# A minibinder against AlkB

The target was the alpha-ketoglutarate-dependent dioxygenase AlkB from Gammaproteobacteria.

Target sequence: MDQSGLFDLNSQPDQGETLQLGDAALVDFPTAFDRETSQALFDRLYQDIPWRQESLWIGGKRREVPRLQCWMGDAASLYSYSGMRLQPVAWHSTVLEIRRRAEELSQCSFNSVLLNLYRDGLDSVAWHADDEAELGDDPVIASVSLGADRPFQLKSRHSQPPEKHQIWLKNGSILVMGKGIQNRWLHQLPKVKSLKEARINLTFRQVQKLNAQA

Starting binder sequence: EFEEFNFFFTGNEEFREFFKRRYREFLDILDDAEDEEEAEELFKEFIEYLREEAEEFGDLSEKGQEAFDKYEPELKEDFKEYLKDRREEKNQ

The two are predicted to dock like this:
Amino acid sequence: MDQSGLFDLNSQPDQGETLQLGDAALVDFPTAFDRETSQALFDRLYQDIPWRQESLWIGGKRREVPRLQCWMGDAASLYSYSGMRLQPVAWHSTVLEIRRRAEELSQCSFNSVLLNLYRDGLDSVAWHADDEAELGDDPVIASVSLGADRPFQLKSRHSQPPEKHQIWLKNGSILVMGKGIQNRWLHQLPKVKSLKEARINLTFRQVQKLNAQA
Amino acid sequence: EFEEFNFFFTGNEEFREFFKRRYREFLDILDDAEDEEEAEELFKEFIEYLREEAEEFGDLSEKGQEAFDKYEPELKEDFKEYLKDRREEKNQ
């Protein structure tokens, strides 16, 4: 009997690890991509994605948000909302490969992705939910992680004291955030001062089609 | 919290979504503030930035300015609660 192979979940499809959060769930697939594949995907996206850093002019200074981003997706998904001011970037072939895996594990279809590059542990994202109007009432999100492992924190939106959880998003993992998560929970990626390595996140969504305008 | 903020302006969903996005980015930038005095000054400057951007969205009605003036005190209270929660998280 193989001491490691008989129960090696890394060699088996898709036995996600569930964290139940009230009547909603997170399902983490920590070996969705093996290490060699994850490194190749990271390297390709790091080089190929047209990363941009958003900034605000506040107090007479340009203040940059602490990460780089790229929004990618189907060309028709947001045409009529000029408030976005941007059209999504056309799909990169590597991102489509990653989407196929995310769709397989989540059993959902996705037509849009937000890519985030955290260059080191000083890059972060503050507490938020993925609750943009175009995502509809109760979105399912698939969150892919490549590169450095990072802590990922959740807190409940409407309870006192808030219920809190932390998980580690590992290189090559896919976290499926099920229905109810964005409506009841906030999440963040806190700074890690000592971390020097980069992380790429791909957050897959289904953007709902806009109603026709007369 | 953010839901109340969504309806300050005259039903303009484009501006509402723009605001949600910028407020998230503001909160990201706020993480670099050294103390609460700096954070409060950044908040005042962010509010001024929003007023300027609302004008650039066109079709901003007079009611949008009145709504902003009416809800700015509530925004400040929500922001102070955010700072309190952040302070408690850092102490854990």

All structures and outcomes here were computed, not measured, so every binding effect is a prediction.

## Helix 1 and the end of helix 3

With E25F, the binder was predicted to grip the target better. In the starting design, E25 on helix 1 lay against target V65 but also close to the like charge of target E54. The phenylalanine kept the V65 contact and rested against target E54 and L56, with a shift in pose. The gain probably came from removing the repulsion, perhaps helped by covering more nonpolar surface. This design became the parent, the running best on which further mutations were made.

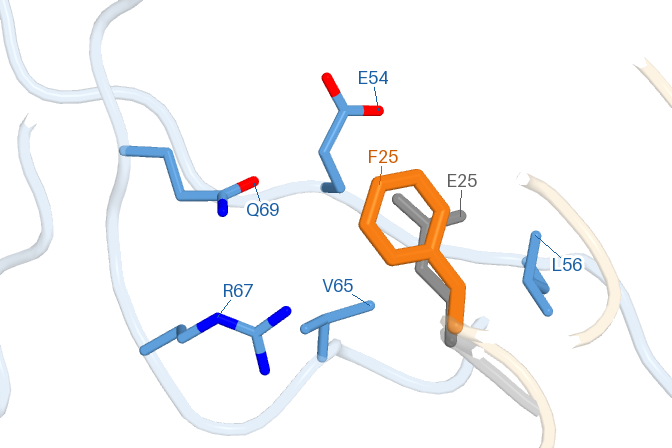
E25F beside target E54, L56, V65, R67 and Q69, with the old side chain in gray, the new one in orange and target residues in blue. These views use one predicted model apiece and draw its polar contacts as dashes; the description keeps to bonds found in a majority of the models.

When the binder took on F15L and E89W, the predicted result was essentially no change in binding. Position 15 on helix 1 had no lasting target contact with either side chain. On helix 3, E89 had formed a salt bridge with target K155, whereas the tryptophan lay against target W127, Q153 and K164. Trading an ion pair for a broad aromatic surface may have been a roughly even exchange. Neither mutation was kept.

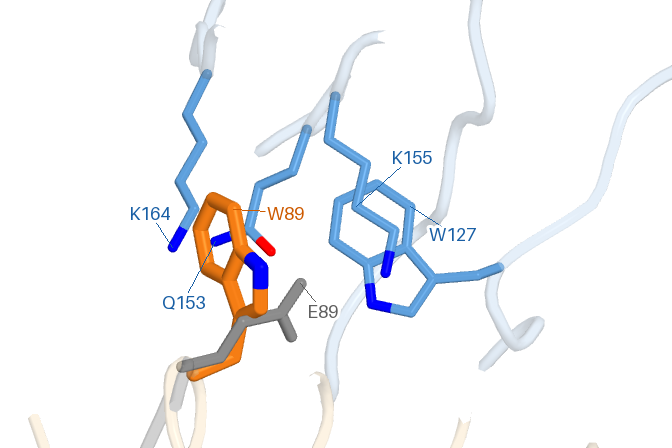
E89W with target W127, Q153, K155 and K164, the old binder overlaid on the new pose.

Following D28S, the modeled complex showed impaired binding. D28 on helix 1 had paired with target R67, hydrogen bonded to the backbone of target A126 and nestled against target P66 and V125. Serine, shorter and uncharged, retained only the P66 contact. The pose moved, and binder K20 lost its hydrogen bond to the target D131 backbone while binder I29 left target E64 and V65. New contacts, including a salt bridge from binder E45 to target R63, apparently could not make up for the losses. The parent kept D28.

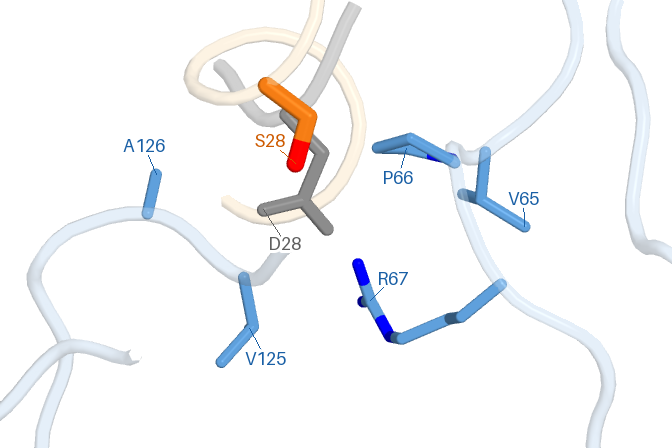
D28S with target V65, P66, R67, V125 and A126.

## The N-terminal loop and helix 2

Introducing T10F into the binder left its predicted affinity about where it was. In the N-terminal loop, T10 had only grazed target Y81. The larger phenylalanine settled against target Y81 and M84, the pose shifted, and binder Q92 gained a hydrogen bond to target K164. The contacts did not explain why these additions brought no benefit, and the mutation was dropped.

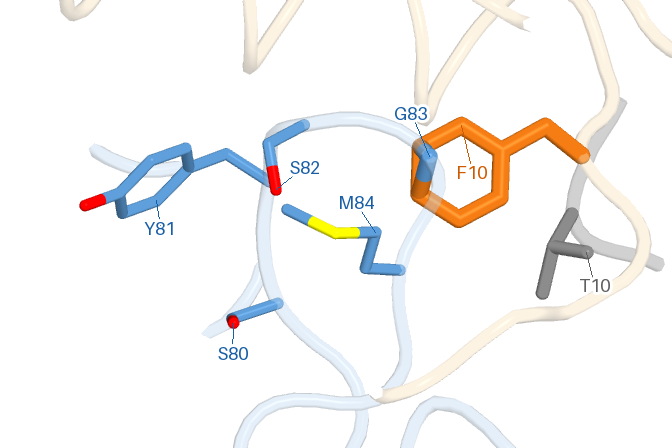
T10F with target S80, Y81, S82, G83 and M84, the old binder overlaid on the new pose.

Once F57Y was introduced, the computed interaction persisted largely unaltered. Neither ring at this helix 2 position made a consistent contact with the target, so the added hydroxyl presumably had no partner there. The parent retained F57.

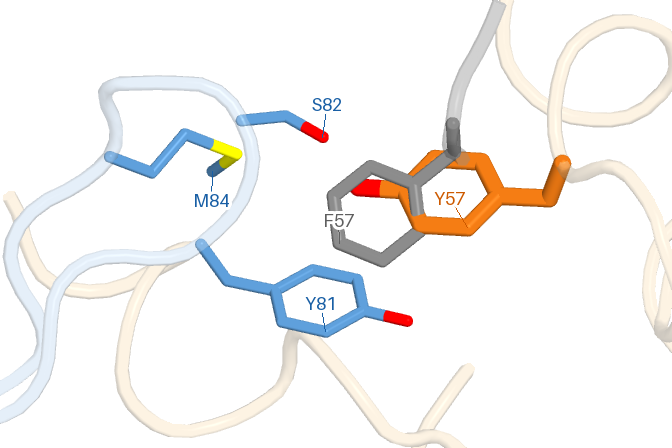
F57Y with target Y81, S82 and M84.

## Along helix 1 and the neighboring helices

The next trial combined F25K and E45L. Relative to the parent, predicted affinity was neither appreciably raised nor lowered. Like the phenylalanine, K25 lay against target L56 and V65, and it also formed a salt bridge with target E54. Lysine may have suited this site because its long hydrocarbon stem can cover nonpolar surface while its tip meets the acid. On helix 2, leucine contacted target G59 just as glutamate had. The pose shifted, and binder E89 lost its salt bridge to target K155. The two mutations could have offset each other, and neither was carried forward.

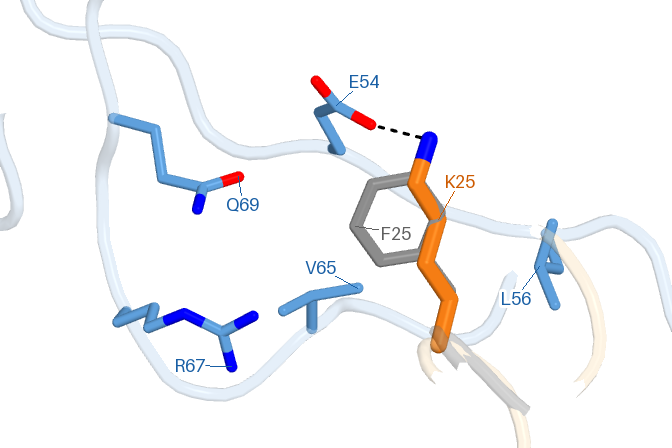
F25K with target E54, L56, V65, R67 and Q69.

With R24H and D28I, the binder was predicted to hold the target far less well. In the parent, R24 on helix 1 had formed salt bridges with target D131 and E132 and a hydrogen bond to the target A129 backbone. One turn along, D28 had engaged target R67 and the A126 backbone. The mutant could not be placed reliably on the target, so its contacts were unknown. A shorter, mostly neutral histidine and a nonpolar isoleucine would be poor substitutes in this charged network, although the damage could not be divided between them. Both were discarded.

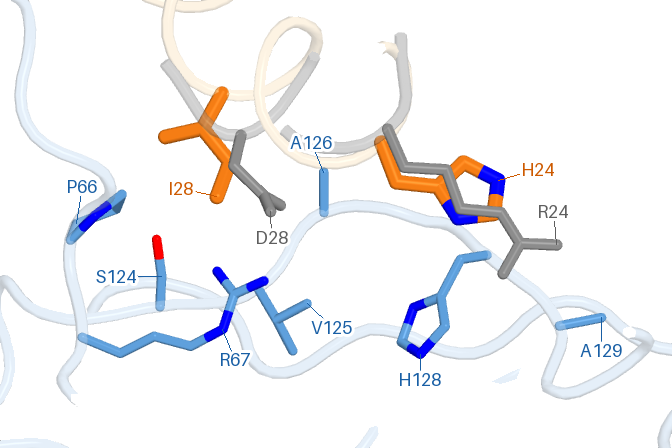
R24H and D28I with target P66, R67, S124, V125, A126, H128 and A129.

When the binder took on E14D, the result was no real change in modeled binding. E14 on helix 1 had leaned against target Y81. Aspartate, one methylene shorter, had no persistent contact in the shifted pose, which suggested that the Y81 contact had contributed little. The parent kept E14.

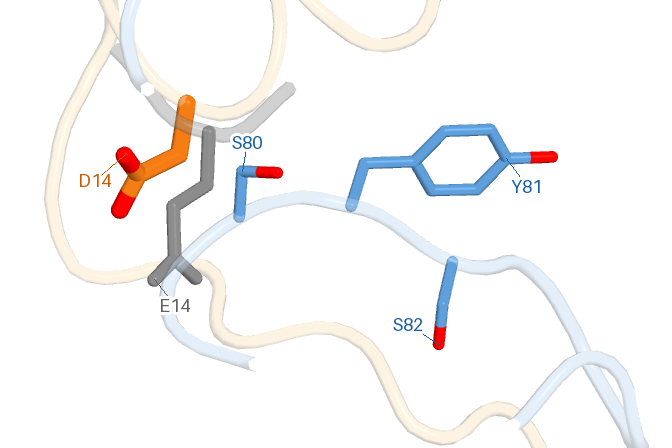
E14D with target S80, Y81 and S82.

Following E17R and F25H, both on helix 1, the complex showed weaker predicted binding. E17 had rested against target A133 and hydrogen bonded to its backbone, despite the nearby negative charge of target E134. Arginine formed a salt bridge with E134 but gave up the A133 contacts. H25 met the same target residues as F25, namely E54, L56 and V65, with a smaller and more polar ring. The pose moved, and binder K20 lost its hydrogen bond to the target D131 backbone. The lost backbone bonds, poorer nonpolar contact at position 25, or both could have been responsible. The parent stayed as it was.

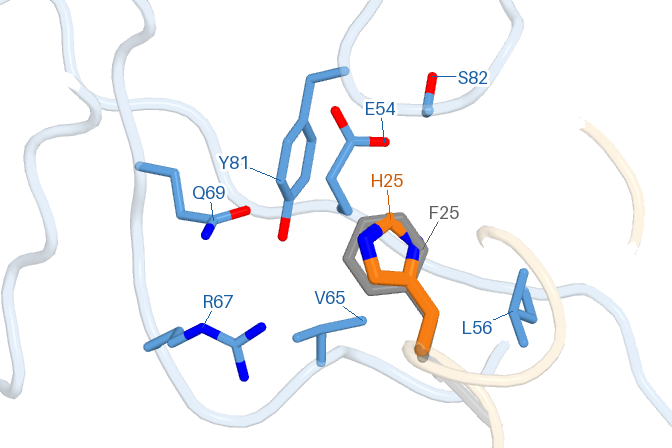
F25H with target E54, L56, V65, R67, Q69, Y81 and S82.

Introducing L60M left the binder's expected affinity much the same. Neither leucine nor methionine at this helix 3 position stayed in contact with the target, so exchanging one nonpolar side chain for another probably mattered little to the interface. The mutation was not kept.

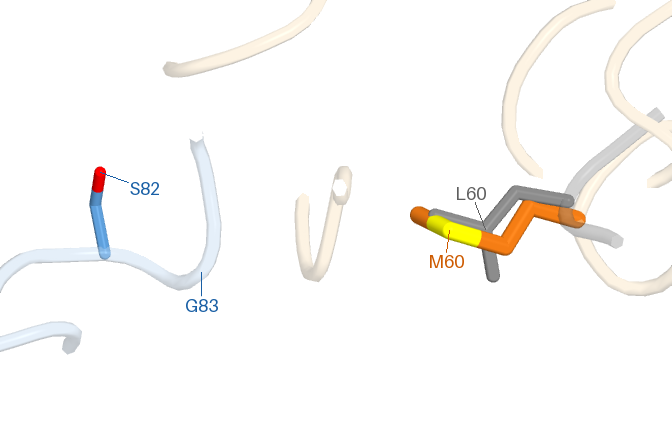
L60M with target S82 and G83.

Once F26T was introduced, the predicted interaction weakened. F26 on helix 1 had rested against target I58, whereas threonine only brushed target L56 and I58. As the pose shifted, binder F46 lost contact with target L56, and binder D28 with target V125. A small, partly polar side chain probably filled this hydrophobic site too poorly to support the surrounding contacts, and threonine is also less suited to helices. The parent retained F26.

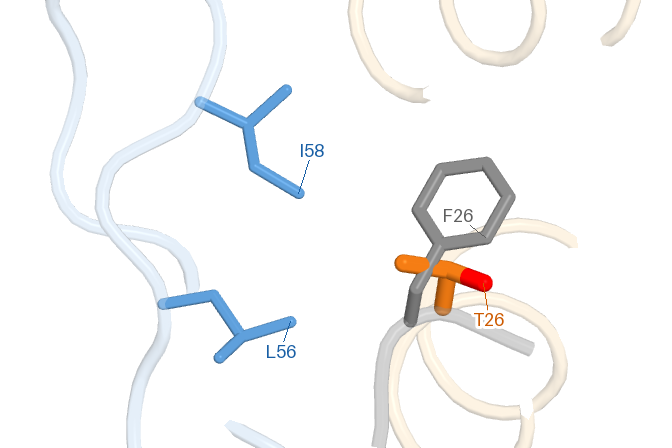
F26T with target L56 and I58.

## The N-terminal region and the helical contacts

Another trial paired E4P with G11M. Relative to the parent, predicted affinity was raised. Neither E4 in the loop nor G11 at the start of helix 1 had made a stable target contact. In the shifted pose, P4 lightly touched target N211 and M11 grazed target Y81. Such faint contacts did not explain the gain. Adding a proline and replacing a glycine both restrict backbone motion, so the pair may have steadied this end of the binder, but neither was tested alone. Both were carried forward with E25F as the new parent.

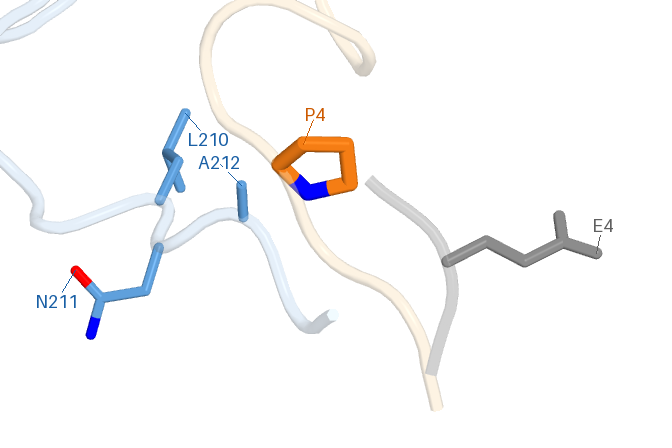
E4P with target L210, N211 and A212, the old binder overlaid on the new pose.

With L60S, the binder was predicted to grip the target about as well as the new parent did. In that parent, L60 on helix 3 lay against target S82. Serine instead hydrogen bonded to the target Y81 backbone. Elsewhere, binder F15 met target S82, binder R21 formed a salt bridge with target E134, and binder F46 reached target I58. The contacts did not reveal why this rearrangement gave no net gain, and L60 was retained.

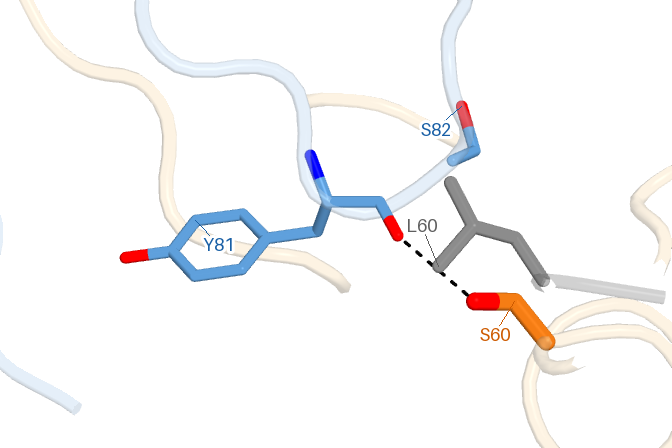
L60S with target Y81 and S82.

When the binder took on R21E and Y49E, the computed result was little change in binding. Position 21 on helix 1 had no regular target contact with either charge. On helix 2, Y49 had covered target L56 and W57, while glutamate kept only W57. Binder N6 also gained a hydrogen bond between its backbone and that of target L210. The tyrosine's L56 contact may have been dispensable, or its loss may have been offset. Neither mutation was adopted.

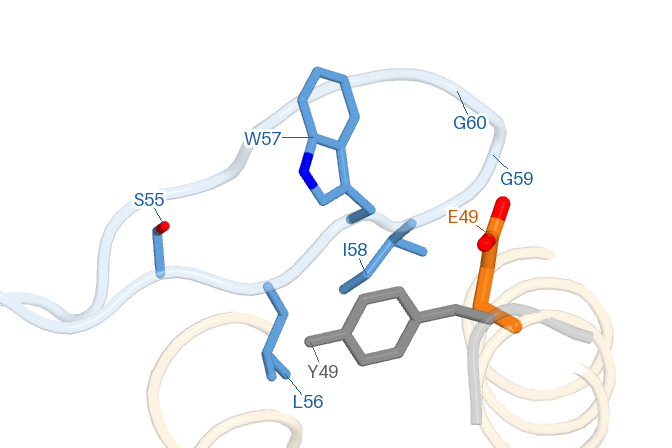
Y49E with target S55, L56, W57, I58, G59 and G60.

Following N6T, the modeled complex showed roughly unchanged binding. N6 in the loop had lain against target Y81, whereas threonine contacted target S77 and L78. Binder F7 gained a backbone-to-backbone hydrogen bond with target Y79, and binder F8 and F9 settled against target Y79 and L78, respectively. The loop seemed able to adopt different arrangements of similar worth. The parent kept N6.

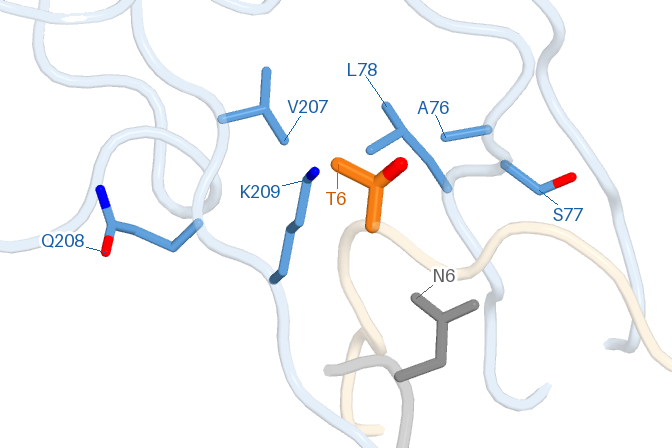
N6T with target A76, S77, L78, V207, Q208 and K209, the old binder overlaid on the new pose.

Introducing F2Y and F26L left predicted affinity close to the parent's. In the loop, F2 had lacked a lasting contact, while tyrosine reached target D74. At position 26, the phenylalanine's contact with target I58 gave way to light touches on target L56 and I58, much as with threonine earlier. This time, however, binder F46 gained a contact with target I58. Leucine, larger and more hydrophobic than threonine, may have supported the site better, though the parent differed and F2Y could have compensated. Neither mutation was kept.

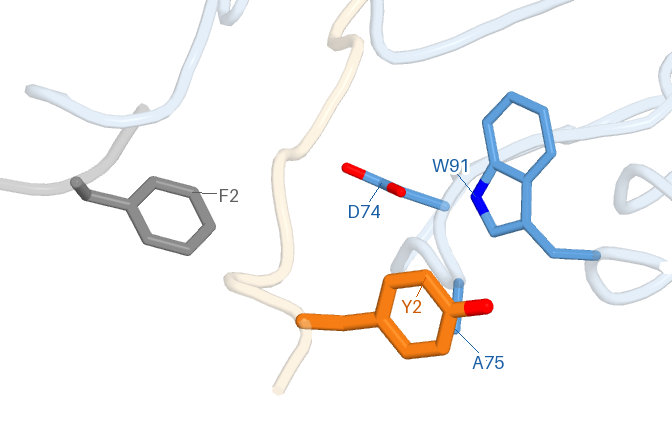
F2Y with target D74, A75 and W91, the old binder overlaid on the new pose.

## The whole interface

The best design overall carried E4P, G11M and E25F, and it was predicted to bind far better than the starting design.

Final binder sequence: EFEPFNFFFTMNEEFREFFKRRYRFFLDILDDAEDEEEAEELFKEFIEYLREEAEEFGDLSEKGQEAFDKYEPELKEDFKEYLKDRREEKNQ

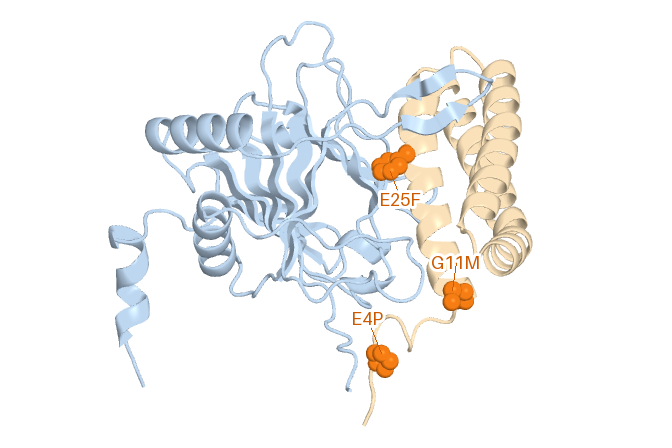
The final complex, with the target in pale blue, the binder in pale orange and the side chains that differ from the start as orange spheres.

The predictions favored an interface carried by helix 1, with charges matched to the target's. Basic side chains at binder positions 20 and 24 faced the acidic patch of target D131 and E132, while binder D28 and D32 paired with target R67 and K191, respectively. Binder E17, K20, R24 and D28 also hydrogen bonded to the target's backbone, so reach and geometry probably mattered along with charge.

Beside this polar network, the predictions favored sizable side chains with nonpolar surface over target L56, I58 and V65, supplied by binder F25, F26 and I29. Position 25 did better with phenylalanine than with glutamate, and lysine at 25 and leucine at 26 were each tolerated within a double mutation. Near the N-terminus, P4 and M11 were favored as a pair. The substitutions tried at binder positions 6, 10, 14, 57 and 60 made little difference, even when they added contacts.

The predictions argued against an acidic side chain facing target E54, a small polar one at binder position 26, and removing the carboxylate of binder D28, whether alone or together with the charge of R24. They also disfavored E17R combined with F25H, where a new salt bridge came with lost hydrogen bonds to the target's backbone and a more polar ring over its hydrophobic patch.